Antibody Fv variants against a Mesorhizobium DUF768 protein

The target was a DUF768 domain-containing protein from unclassified Mesorhizobium.

Target sequence: MAKARTRDSISAFECDVIRQAFLRWVAEDNPPEEHRRPAVKHIVRIMSGNETIDPDMLDWIVRKEP

Starting Fv, with heavy chain (HC) and light chain (LC) each numbered sequentially: VH: EVQLVQSGAEVKKPGSSVKVSCKASGYSFNESTISWVRQAPGQGLEWMGEIIPLFDKAYYAQKFQGRVTITADESTSTAYMELSSLRSEDTAVYYCARERVLGTTLELYWGQGTLVTVSS VL: NFMLTQPHSVSESPGKTVTISCTRSSGSIDSEFLQWYQQRPGSAPTTVIYRGNNRFSGVPDRFSGSIDSSSNSASLTISGLKTEDEADYYCQSYDVSIGEAVFGGGTKLTVL

All structures and binding effects described here were predicted by computation, and none was measured.

1. HC Y59G removed a CDR-H2 tyrosine that only grazed target M47. Predicted binding was reduced, and the starting Fv remained the parent sequence. The variant could not be placed reliably on the target. So faint a contact explains little, but the ring may have supported its neighbors, or glycine may have loosened the backbone.

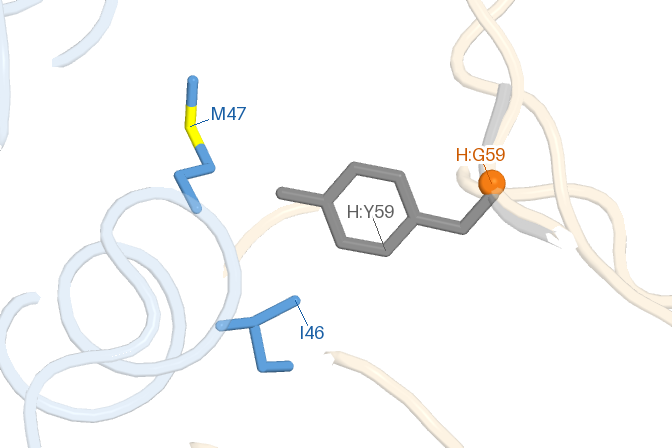
HC Y59G laid onto the parent's pose near target I46 and M47, with the old side chain gray, the new residue orange and target residues blue. In every panel, a dashed line is a polar contact in that particular model; only those that persist from model to model count as bonds in the text.

2. LC F33N/Y94F changed two aromatics: F33 in CDR-L1 lay against target H42, R45 and I46, and Y94 in CDR-L3 also met I46. The pair was predicted to impair binding and was dropped. No dependable binding geometry emerged. Losing the broad nonpolar face of LC F33 is a plausible cause, but its effect cannot be separated from that of losing the tyrosine hydroxyl.

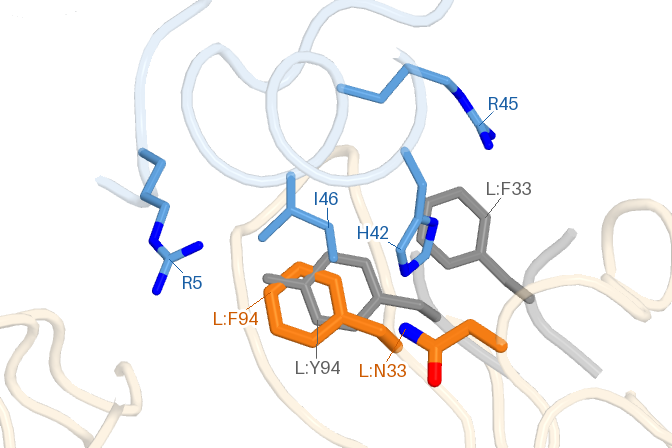
LC F33N/Y94F with target R5, H42, R45 and I46.

3. HC E31Q neutralized a CDR-H1 glutamate that formed a salt bridge with target R24. Predicted binding was essentially unchanged, and the parent sequence kept glutamate. Glutamine made only glancing contact with target R24 and E28, which suggests that the charge was dispensable when a polar side chain of similar length took its place.

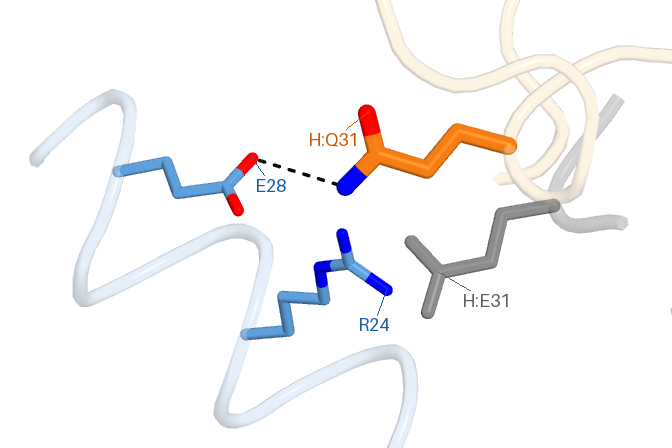
HC E31Q with target R24 and E28.

4. HC L54F/LC F33T enlarged a CDR-H2 leucine resting on target V17 and shrank the CDR-L1 residue covering target H42, R45 and I46. Predicted binding was reduced, so neither replacement was kept. The modelled complex was too uncertain to assign contacts. Crowding near target V17, loss of the LC ring, or both could have been responsible.

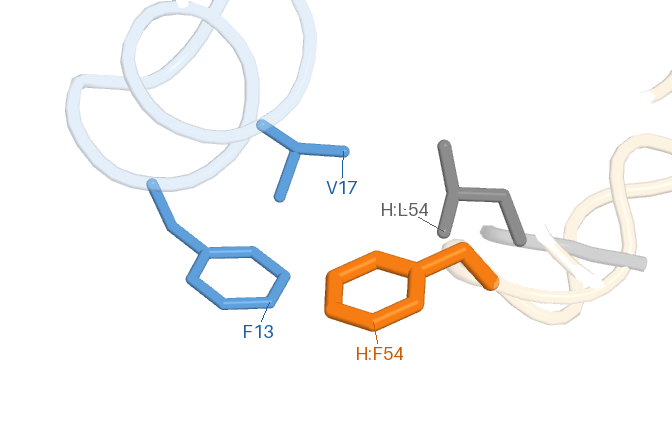
HC L54F with target F13 and V17.

5. HC L54N put a polar amide in place of the leucine against target V17. This replacement was predicted to impair binding and was set aside. The variant's position on the target was unresolved. Asparagine is close to leucine in size, so the likelier problem was polarity facing a nonpolar valine.

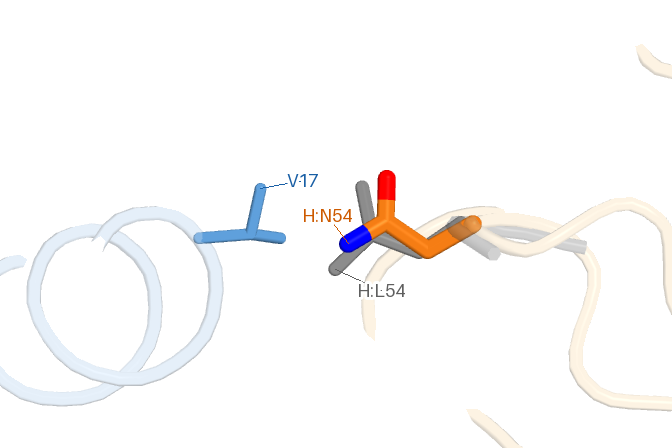
HC L54N laid onto the parent's pose beside target V17.

6. HC L102F altered the CDR-H3 leucine seated among target A21, F22, W25, A39 and V40, all in helices. Predicted binding was improved, and the variant became the parent sequence. Phenylalanine kept those contacts and also reached target I43, while LC E32 came to rest against target H42. The larger ring probably filled this hydrophobic pocket more completely.

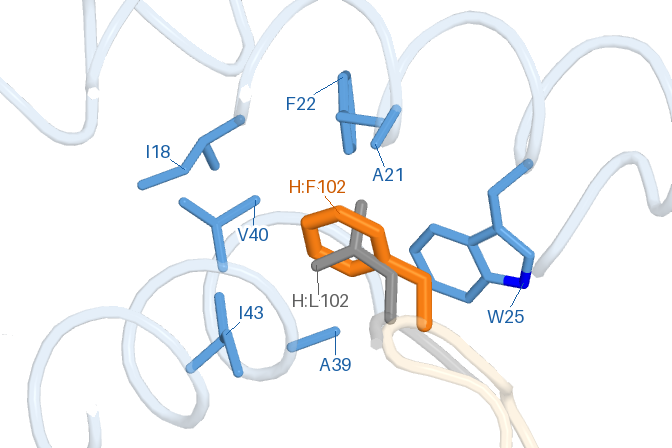
HC L102F with target I18, A21, F22, W25, A39, V40 and I43.

7. HC E31L exchanged the glutamate paired with target R24 for a hydrophobic residue. With predicted binding reduced, the parent sequence stood. Leucine merely brushed target A21 and R24. Unlike the tolerated glutamine, it offered no polar group to the arginine, and it apparently gained too little packing to compensate.

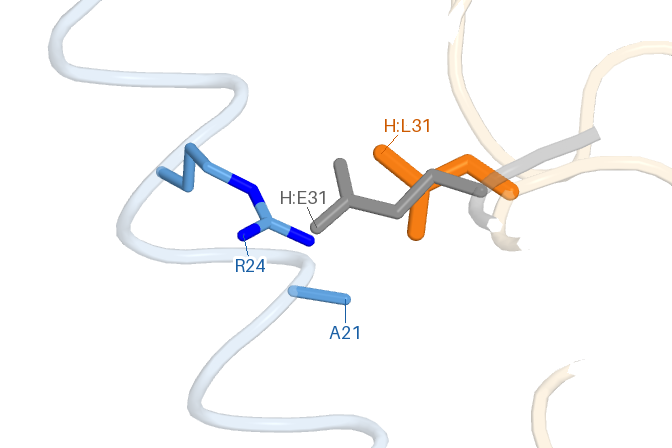
HC E31L with target A21 and R24.

8. LC I98P replaced a CDR-L3 isoleucine in marginal contact with target R5. The variant was predicted to impair binding and was discarded. Proline made no lasting contact with the target. Elsewhere, packing was lost between HC Y59 and target R5 and between LC E32 and target H42, although LC D30 no longer sat near the like charge of target E51. Proline's constrained backbone may have reshaped the loop and shifted the surrounding interface.

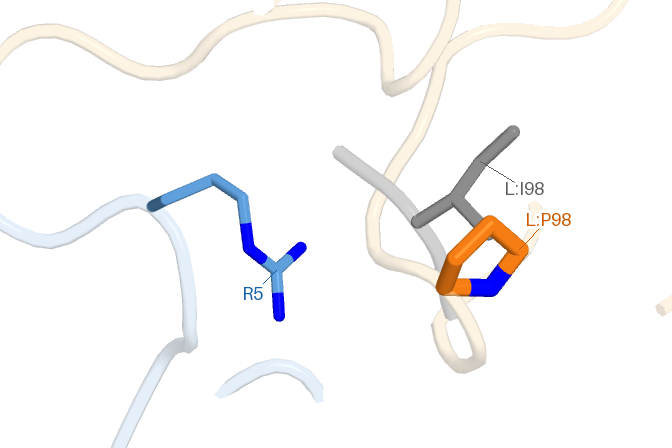
LC I98P with target R5.

9. LC S97D placed an acid at a CDR-L3 serine that lightly touched target R5, G49 and E51. Predicted binding was reduced, and serine was retained. Aspartate lay against target K3, and LC I98 gained a backbone hydrogen bond to target T6. The like-charge approach of LC D30 to target E51 disappeared, but so did the packing of HC Y59 on target R5 and LC V96 on target R45. That lost packing may have outweighed the gains.

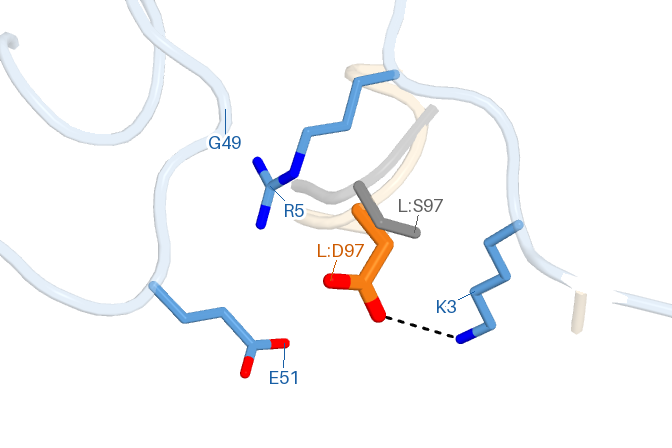
LC S97D with target K3, R5, G49 and E51.

10. HC V101L lengthened a CDR-H3 side chain that leaned on target I43. It was predicted to improve binding and joined HC L102F in the parent sequence. Leucine touched the same residue, so no new partner explains the gain. Its extra reach may simply have given a closer hydrophobic fit.

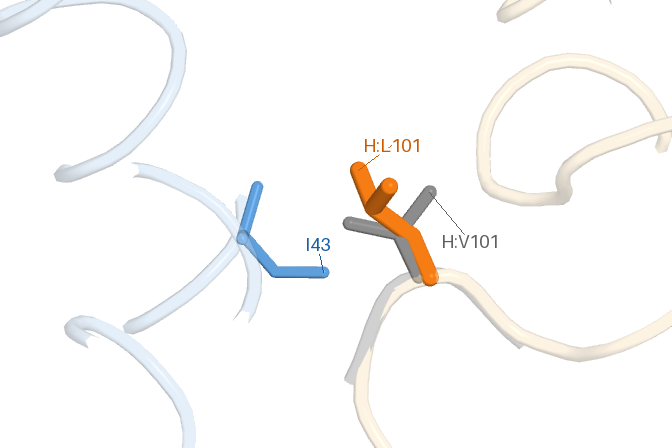
HC V101L with target I43.

11. HC F102M substituted a flexible chain for the ring lodged among target A21, F22, W25, A39, V40 and I43. Predicted binding was sharply reduced, and phenylalanine stayed. No trustworthy bound arrangement was obtained. Since leucine and methionine are also nonpolar, the pocket appeared to favor the bulk and rigid shape of the ring beyond hydrophobicity alone.

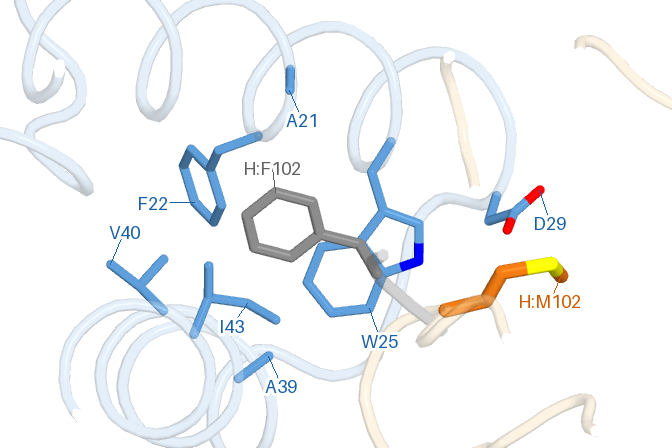
HC F102M laid onto the parent's pose among target A21, F22, W25, D29, A39, V40 and I43.

12. HC E31T shortened the CDR-H1 residue that formed the salt bridge with target R24. The replacement was predicted to impair binding and was not carried forward. Threonine scarcely reached the arginine. Taken with the glutamine and leucine variants, this suggests that the position needed both length and polarity.

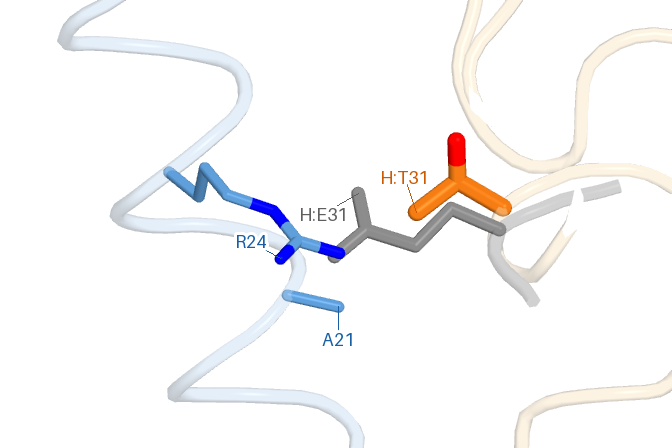
HC E31T with target A21 and R24.

13. HC L54K introduced a positive charge at the leucine contacting target V17. A large reduction in predicted binding followed, leaving the parent sequence as it was. Lysine still lay along the valine, but its charge came close to target R24. Repulsion probably added to the cost of polarity at this site, which asparagine had already suggested.

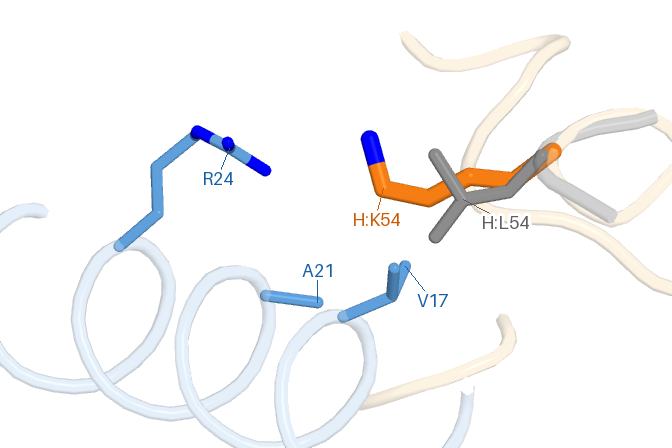
HC L54K with target V17, A21 and R24.

14. LC G99R added a long, basic side chain to a CDR-L3 glycine that had a backbone hydrogen bond to target R5. Predicted binding was improved, and the replacement entered the parent sequence. Arginine formed a salt bridge with target D8, hydrogen-bonded to the backbone of target I46, M47 and S48, and rested on target G49. HC R100 also gained a salt bridge with target E28. Free carbonyls at the end of a helix suit a positively charged donor, so arginine probably helped by capping this one.

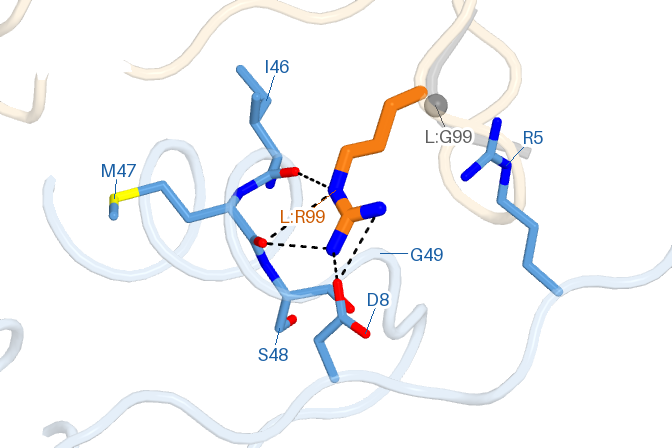
LC G99R with target R5, D8, I46, M47, S48 and G49.

15. HC G103P/LC F56Q changed a CDR-H3 glycine that skimmed target W25 and a CDR-L2 phenylalanine with no persistent target contact. Together they were predicted to improve binding, and both were kept. Proline still only skimmed W25, and glutamine found no steady partner. However, HC T104 now hydrogen-bonded to target W25 and D29 and packed against the latter. HC R100 lost its salt bridges with target E28 and D29, and HC F102 lost contact with target A39. Proline may have stiffened the loop in a shape that presented HC T104, but neither replacement was tested alone.

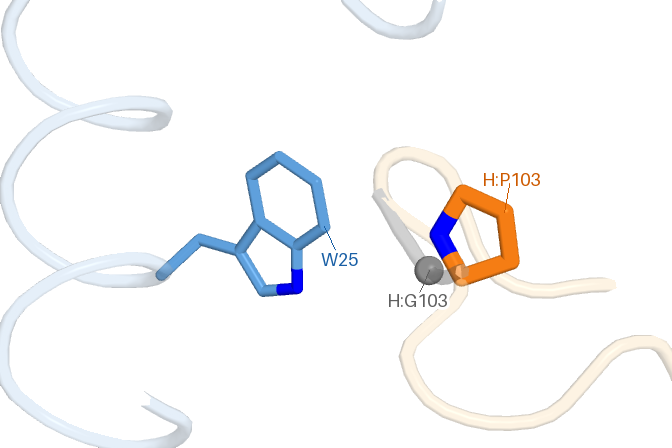
HC G103P with target W25.

The best design was variant 15, which carried HC V101L/L102F/G103P and LC F56Q/G99R. Its predicted binding was greatly improved over that of the starting Fv, and its interface was modelled with confidence.

Final sequence: VH: EVQLVQSGAEVKKPGSSVKVSCKASGYSFNESTISWVRQAPGQGLEWMGEIIPLFDKAYYAQKFQGRVTITADESTSTAYMELSSLRSEDTAVYYCARERLFPTTLELYWGQGTLVTVSS VL: NFMLTQPHSVSESPGKTVTISCTRSSGSIDSEFLQWYQQRPGSAPTTVIYRGNNRQSGVPDRFSGSIDSSSNSASLTISGLKTEDEADYYCQSYDVSIREAVFGGGTKLTVL

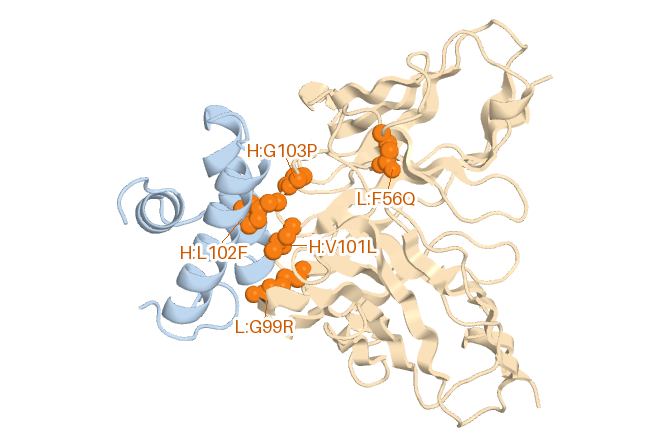
The whole final complex, with the target pale blue, the binder pale orange and side chains that differ from the start as orange spheres.

Against this target, the predictions favored close hydrophobic coverage of the helices. HC 102 did best as phenylalanine, set among target A21, F22, W25, V40 and I43, with leucine preferred to valine at HC 101. HC L54 covered target V17, beside HC F55 on target E14, V17, I18 and M47. The aromatics LC F33 and Y94 converged on target I46, and LC V96 lay against target R45 and the loop from G49 to E51.

Around that core, the predictions favored polar groups that could reach their partners. Arginine suited LC 99, where its hydrogen bonds to the backbone of target I46, M47 and S48 persisted in the final model, although its salt bridge with target D8 did not. Either glutamate or glutamine suited HC 31, opposite target R24. The HC G103P/LC F56Q pair was favored even though it traded salt bridges for hydrogen bonds from HC T104. HC K57 paired with target E14, LC D30 with target R45, and LC E32 and R51 with target H42, but these positions were never varied.

The predictions disfavored methionine at HC 102 and lysine at HC 54 most strongly. They also weighed against asparagine at HC 54, short or nonpolar residues at HC 31, glycine at HC 59, aspartate at LC 97 and proline at LC 98. Keeping the ring at LC 33 looked preferable too, although it was only ever removed alongside another replacement.